# Redesigning an antibody against small nuclear ribonucleoprotein G

The target was small nuclear ribonucleoprotein G from leotiomyceta.

Target sequence: MPQAQPELKKYLEKRVLVQLNGSRKVLGVLRGYDVYLNIVLEDAVEERSGGERIPIGMVVIRGNAVVMLEALDRIAGDDKGGR

Starting antibody Fv, numbered sequentially along each chain: VH: QVQLQQSGAELVKPGASVKLSCKASGYTFTSHFMYWVKQRPGQGLEWIGEIDSDGGKTNFNEKFKSKATLTVDKSSSTAYMQLSSLTSEDSAVYYCTRLGSFGYWGQGTLVTVSA VL: DIQMTQSPASLSVSVGETVTITCRASENVRIYLAWYQQKQGKSPQLLVYATDYLGDGVPSRFSGSGSGTQYSLKINSLQSEDFGSYYCQHSYKNPWTFGGGTKLEIK

Predicted starting complex, target first:
């Protein structure tokens, strides 16, 4: 973790998988974020706790609901050929 | 429409070098890595390496580290791969691609190394 | 390097049948498994990423599944345009590797 807050600039335009509270997940293209980690996803798909996947279009996710965010595309600054 | 347009077929002699190009359009070139993949006839696909189009930083499959050099020209949205010290083992189709969740590929460039 | 072992190497099937192609990784690759289709003389095209998400515009008769070291691609109700070669590929760590391919032919 960086000192003050995570830097999401490298994740812009990448497809990300976002884990939310309650074992829910959202997959989408990161289009925006702010310092509170509120994020905007485009072409988003929500996976509910029962495994059903629902297209939800463009969505704003409140930062306090986010448990983890994972890139599914290569991001700059990672020094391995893996993740 | 995203397009990756690759340069034409090359017929070259052993020991020479060749530089292949891949011109990108329809997206922000500097926002995504470019990848290169080799395919020999009757054989599978091999990942050669990647280049960050924004800073030129590269990462290679160790097998190709001394064979391939990757560069980009941001002003023309073009990626390049130079293959050096060519042998018959380098005869293949070479693809540029934005691997990952978007899945865009160039049309491939055939390189034939012949004495 | 992570070895990707595909099976079968080839299949001969009829239009309308359901097929399953498998891919075994020598190490856990988690969700970072993709499937590509390559028709004769053409570039590969993405079918599935992140194990079971369909690429843009890919018909719903394709589906991916798996976890850990075992993954599958299923094609329901095969269409004539589905014949060609199929490759799995991991993006878990360097080097990214492809399976040896599965050639799907008309019976």
């Amino acid at each position: 973790m960086p000192q003050a807050q995570p830097e999401l600039k490298k994740y812009l335009e990448k497809r990300v998988l976002v884990q939310l509270n309650g074992s829910r997940k959202v997959l989408g293209v990161l289009r925006g974020y702010d310092v509170y980690l509120n994020i905007v996803l485009e072409d988003a798909v929500e996976e509910r706790s029962g495994g059903e996947r629902i297209p939800i279009g463009m969505v704003v996710i409140r930062g306090n609901a986010v448990v983890m965010l994972e890139a599914l595309d290569r991001i700059a600054g990672d020094d391995k050929g893996g993740r | 429409q995203v397009q990756l347009q690759q340069s034409g077929a090359e017929l070259v002699k052993p020991g020479a070098s060749v530089k292949l190009s891949c011109k990108a359009s329809g997206y922000t070139f500097t926002s995504h890595f470019m990848y290169w993949v080799k395919q020999r006839p009757g054989q599978g696909l091999e990942w050669i390496g990647e280049i960050d189009s924004d800073g030129g930083k590269t990462n290679f499959n160790e097998k190709f580290k001394s064979k391939a050099t990757l560069t980009v020209d941001k002003s023309s949205s073009t990626a390049y791969m130079q293959l050096s010290s060519l042998t018959s083992e380098d005869s293949a189709v070479y693809y540029c691609t934005r691997l990952g969740s978007f899945g865009y590929w160039g049309q491939g460039t055939l390189v034939t190394v012949s004495a | 390097d992570i070895q990707m072992t595909q099976s079968p190497a080839s299949l001969s099937v009829s239009v309308g049948e359901t097929v399953t192609i498998t891919c075994r990784a020598s190490e856990n690759v988690r969700i970072y498994l993709a499937w590509y289709q390559q028709k004769q003389g053409k570039s590969p095209q993405l079918l599935v990423y992140a194990t079971d998400y369909l690429g843009d515009g890919v018909p719903s008769r394709f589906s991916g599944s798996g976890s850990g070291t075992q993954y599958s691609l299923k094609i329901n109700s095969l269409q004539s345009e589905d014949f060609g070669s199929y490759y799995c590929q991991h993006s878990y760590k360097n080097p990214w590797t492809f399976g040896g391919g599965t050639k799907l032919e008309i019976k």

All structures and effects on binding described here were predicted by computation, not measured.

## 1. VH F102Y and VL Y53S

In the starting design, VH F102 lay against target R15, V29 and D73, and VL Y53 against target L27 and R53. Replacing both was expected to reduce affinity sharply, so the start remained the parent. No reliable binding pose emerged, and either the added hydroxyl or the lost ring could have been responsible.

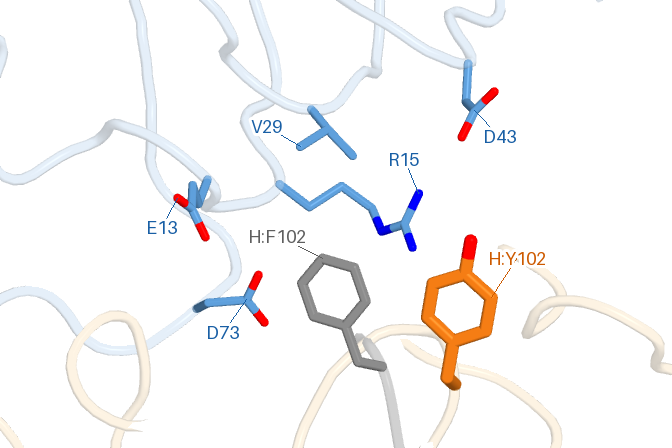
VH F102Y overlaid on the parent's pose, with the old side chain gray, the new one orange and target E13, R15, V29, D43 and D73 blue. These views use one predicted model apiece and draw its polar contacts as dashes; the text follows the consensus of the predictions, so the two can differ.

## 2. VH F33Y

VH F33 rested on target R74, I75 and A76. Adding a hydroxyl left predicted affinity about the same, and the parent stayed. Tyrosine lost I75 but kept R74 and A76, perhaps enough to do the same job.

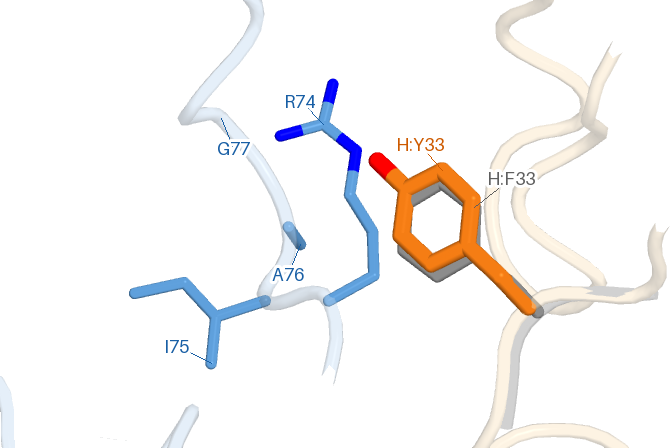
VH F33Y beside target R74, I75, A76 and G77.

## 3. VH S31K and VH Y35N

VH S31 made a backbone hydrogen bond with target K14, while VH Y35 only grazed target R74. This mutant was expected to enhance affinity and became the parent.

VH K31 kept the bond and leaned against target E13, VH H32 gained contact with K14, and VH N35 made no lasting contact. A long, positive side chain plausibly suited the acidic E13, but neither replacement was tried alone.

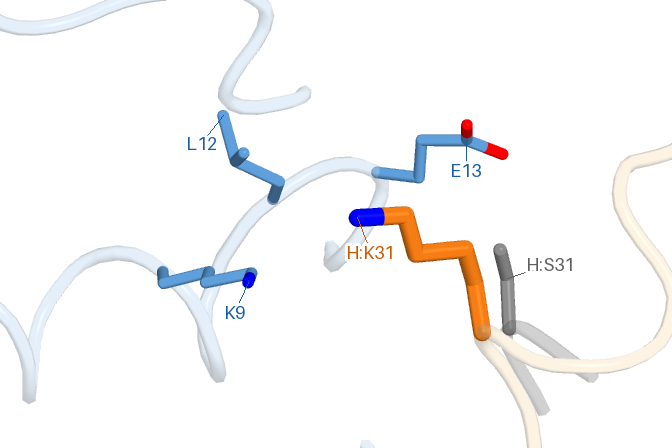
VH S31K near target K9, L12 and E13.

## 4. VL K93Y

VL K93 brushed target K80 and G81. Little change in affinity was expected from tyrosine, and it was not kept. The ring settled against target R83, apparently exchanging one minor contact with the target's tail for another.

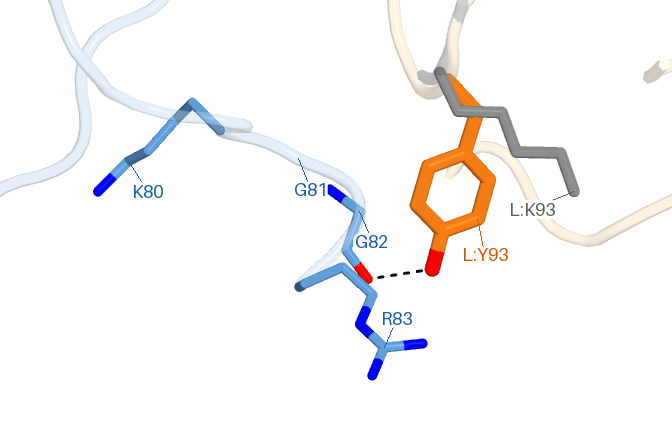
VL K93Y alongside target K80, G81, G82 and R83.

## 5. VH S101K and VL Y32L

VH S101 hydrogen-bonded to target R15 and D73, while VL Y32 bonded to target E70 and touched R83. A large drop in predicted affinity ruled this pair out. The complex could not be modelled with confidence. Lysine may have crowded and repelled R15, and leucine lacked tyrosine's hydroxyl, but their effects could not be separated.

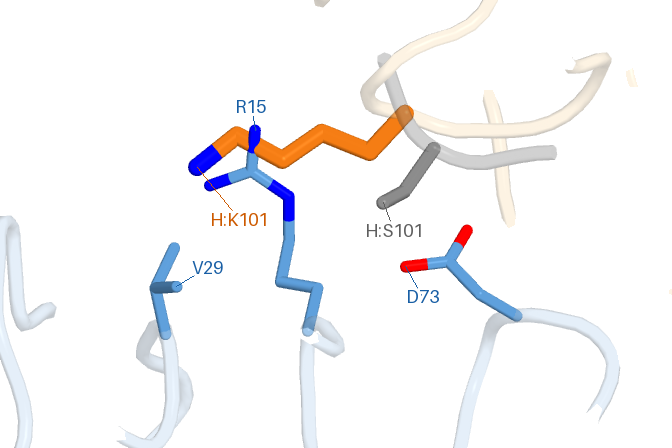
VH S101K superimposed on the parent's pose, with target R15, V29 and D73.

## 6. VH N59Q and VL Y92H

VH N59 skimmed target R74, and VL Y92 lightly touched target G81 and R83. Affinity was expected to hold steady, and the parent was retained. VH Q59 still only skimmed R74 and VL H92 had no stable partner, suggesting that little had been at stake.

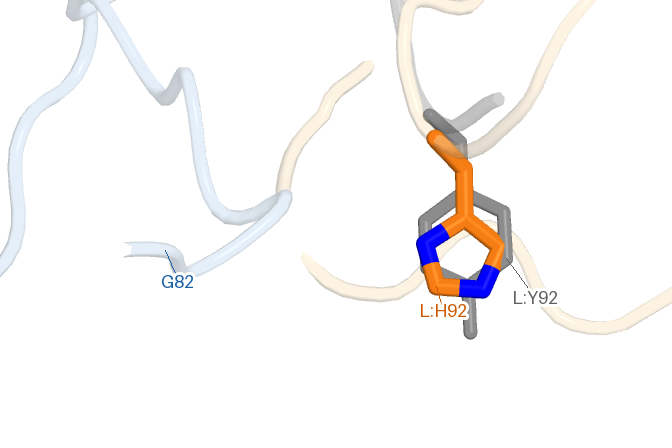
VL Y92H near target G82.

## 7. VH F33L and VH F102D

VH F33 covered target R74, I75 and A76, and VH F102 met target R15, V29 and D73. Giving up both rings was expected to reduce affinity, so the mutant was dropped.

Leucine lost I75, and aspartate put a negative charge beside D73. VH D52 gained contact with A76, but packing fell away at VH H32, VH E50 and VL Y49. Charge repulsion and a looser fit may both have contributed.

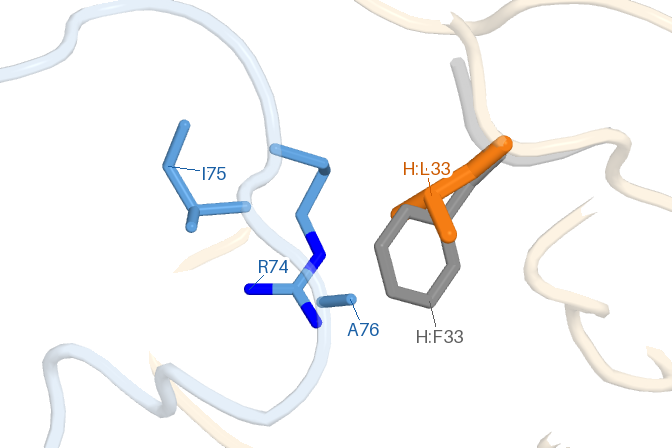
VH F33L against target R74, I75 and A76.

## 8. VL Y53M

In the parent, VL Y53 touched target L27 and R53 and hydrogen-bonded to E47. Methionine reduced predicted affinity and was discarded. It reached target L27 and V45 but lost E47 and R53, and the backbone bond between VL D52 and R53 also disappeared. A hydrophobic chain alone seemed insufficient for this partly charged patch.

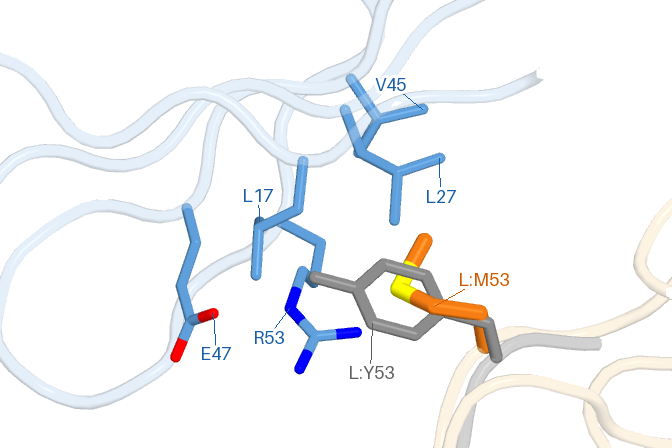
VL Y53M among target L17, L27, V45, E47 and R53.

## 9. VH E50Y

VH E50 lay against target R74 and formed a salt bridge with it. This single replacement was expected to reduce affinity greatly, and the parent stood. No trustworthy pose was found. The likely cause was the loss of arginine's charge partner, possibly compounded by the ring's bulk.

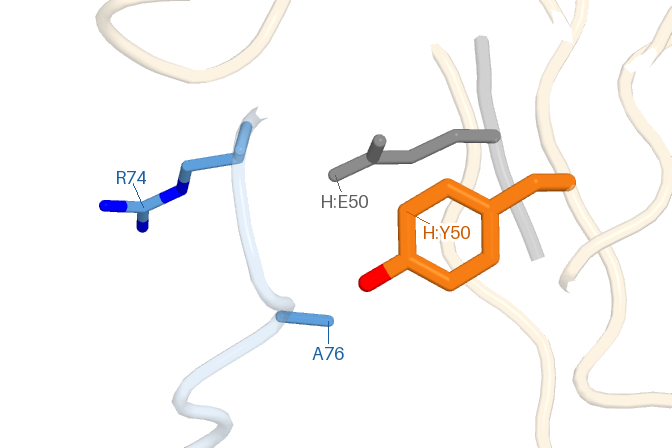
VH E50Y with target R74 and A76.

## 10. VL S91D and VL Y92H

VL S91 hydrogen-bonded to target R83, while VL Y92 made glancing contact with G81 and R83. The mutant roughly matched the parent in expected affinity and was set aside. VL D91 formed a salt bridge with R83, VL H92 brushed it, and VL Y32 gained packing against target E70. A bridge to a probably mobile chain end may have been worth little more than the original bond.

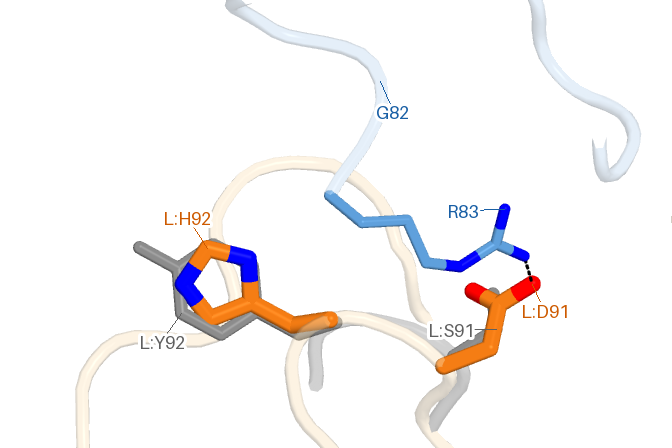
VL S91D and VL Y92H beside target G82 and R83.

## 11. VH H32F

VH H32 sat against target E13 and K14. Phenylalanine was expected neither to enhance nor to reduce affinity appreciably, so histidine stayed. The new ring touched the same residues, suggesting that either could supply this packing.

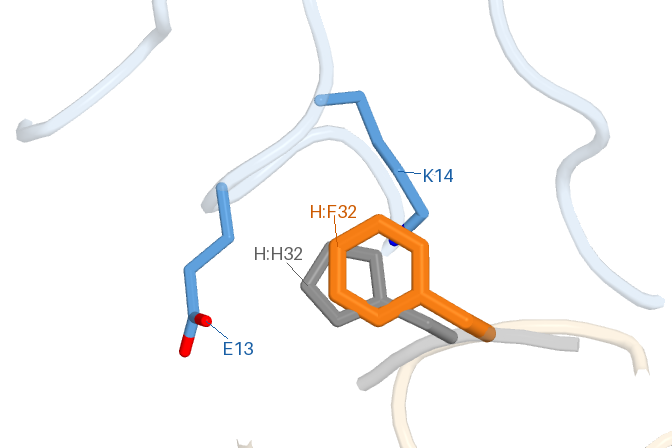
VH H32F next to target E13 and K14.

## 12. VL Y32W

VL Y32 offered a hydrogen bond to target E70 and rested against R83. With tryptophan, predicted affinity hardly moved, and the parent was kept.

The larger ring touched target L72 and R83 but gave up the E70 bond. VH K57 gained a salt bridge to target D79 and VL S91 a backbone bond to R83, while VH F33 and VL Y49 lost some packing. Gains and losses apparently cancelled.

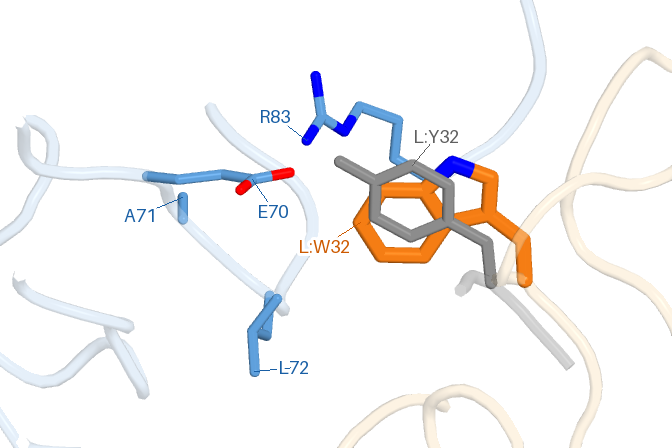
VL Y32W near target E70, A71, L72 and R83.

## 13. VH G100D

VH G100 scarcely reached target L72 and D73. Aspartate was expected to enhance affinity, and this mutant became the parent.

The new side chain pressed against D73 despite their like charges, so the local chemistry did not readily explain the result. Elsewhere, VH H32 gained a hydrogen bond to target E13, VL S91 a backbone bond to target R83, and VL K93 contact with target G81. The VH T28 bond to E13 was lost, as were contacts from VH H32 to target K14 and from VH F102 to D73. The benefit may have come from this wider resettling.

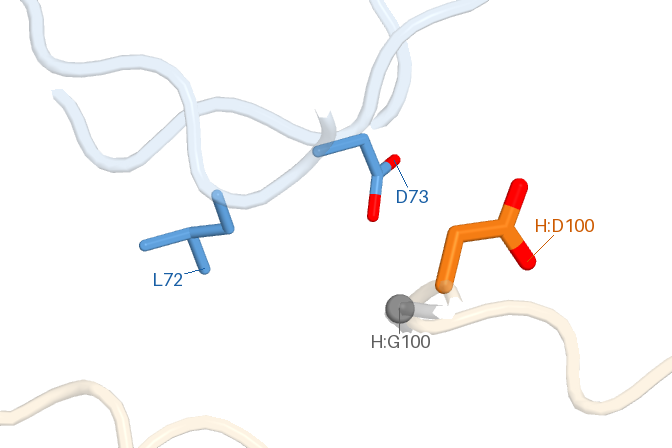
VH G100D beside target L72 and D73.

## 14. VH D100Y

The newly installed VH D100 touched the similarly charged target D73. Exchanging it for tyrosine reduced expected affinity, so aspartate remained. The ring contacted target D73 and R74, and VH F102 regained D73, but VH H32 lost its bond to target E13. Extra packing and relief from repulsion seemingly mattered less than the arrangement that accompanied aspartate.

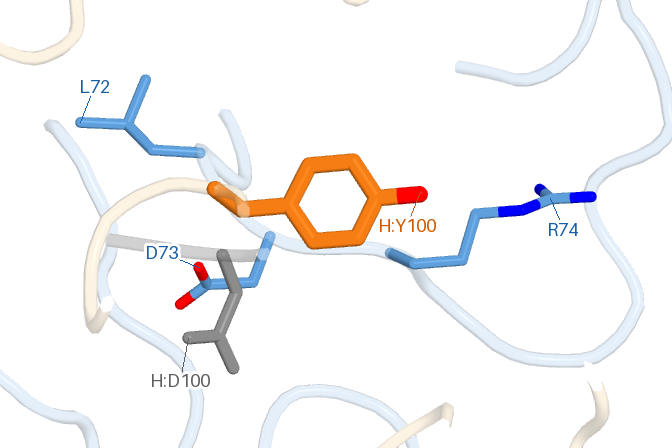
VH D100Y with target L72, D73 and R74.

## 15. VH F102K and VL D56Q

VH F102 lay against target R15 and V29, and VL D56 formed a salt bridge with that same arginine. Together, the replacements were expected to reduce affinity severely, and neither was kept.

Neither new residue held a steady contact. The binder shifted, losing contacts with target I75, G81 and R83. Adding a positive charge near R15 while removing its acidic partner was probably unfavorable, though each replacement's share was unknown.

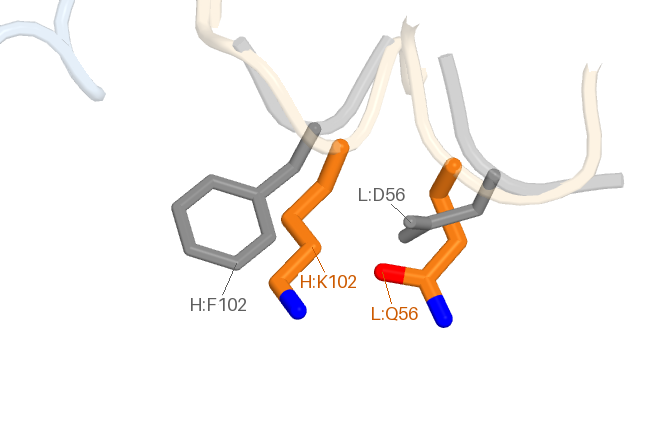
VH F102K and VL D56Q, with the parent overlaid on the mutant's pose.

## The final design

The best design carried VH S31K, VH Y35N and VH G100D: VH: QVQLQQSGAELVKPGASVKLSCKASGYTFTKHFMNWVKQRPGQGLEWIGEIDSDGGKTNFNEKFKSKATLTVDKSSSTAYMQLSSLTSEDSAVYYCTRLDSFGYWGQGTLVTVSA VL: DIQMTQSPASLSVSVGETVTITCRASENVRIYLAWYQQKQGKSPQLLVYATDYLGDGVPSRFSGSGSGTQYSLKINSLQSEDFGSYYCQHSYKNPWTFGGGTKLEIK

Together, these replacements were expected to enhance affinity greatly over the start, although the interface was predicted with only moderate confidence.

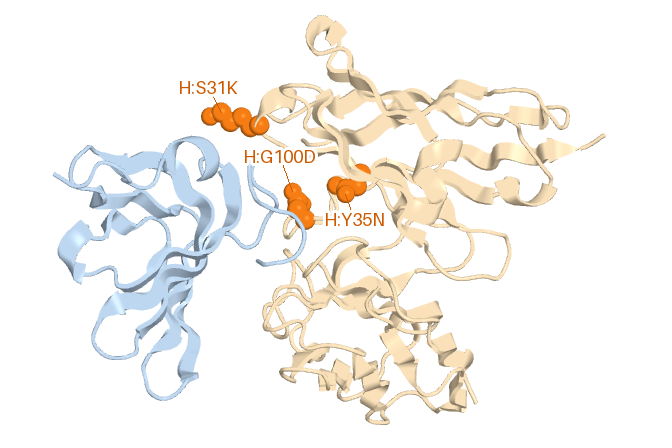
The final complex, with the target pale blue, the binder pale orange and the side chains that differ from the start as orange spheres.

## What this target wants from a binder

The predictions favored acidic and aromatic partners for the target's arginines. Target R74 was held by glutamate at VH 50 and a ring at VH 33, either phenylalanine or tyrosine. Target R15 was surrounded by the small, polar VH S101, the aromatic VH F102 and VL Y49, and the acidic VL D56, though none of these was replaced alone. At VL 53, tyrosine suited the mixed surface of target L27, E47 and R53.

Predicted affinity rose with lysine at VH 31 paired with asparagine at VH 35, and with aspartate over glycine or tyrosine at VH 100. Ring swaps at VH 32 and VL 32 made little difference, as did replacements at VL 91 to 93, facing the target's tail.

The predictions argued against trading the VH E50 salt bridge for a bulky ring, removing the VL Y53 tyrosine, or making combinations that put a charge at VH 101 or VH 102.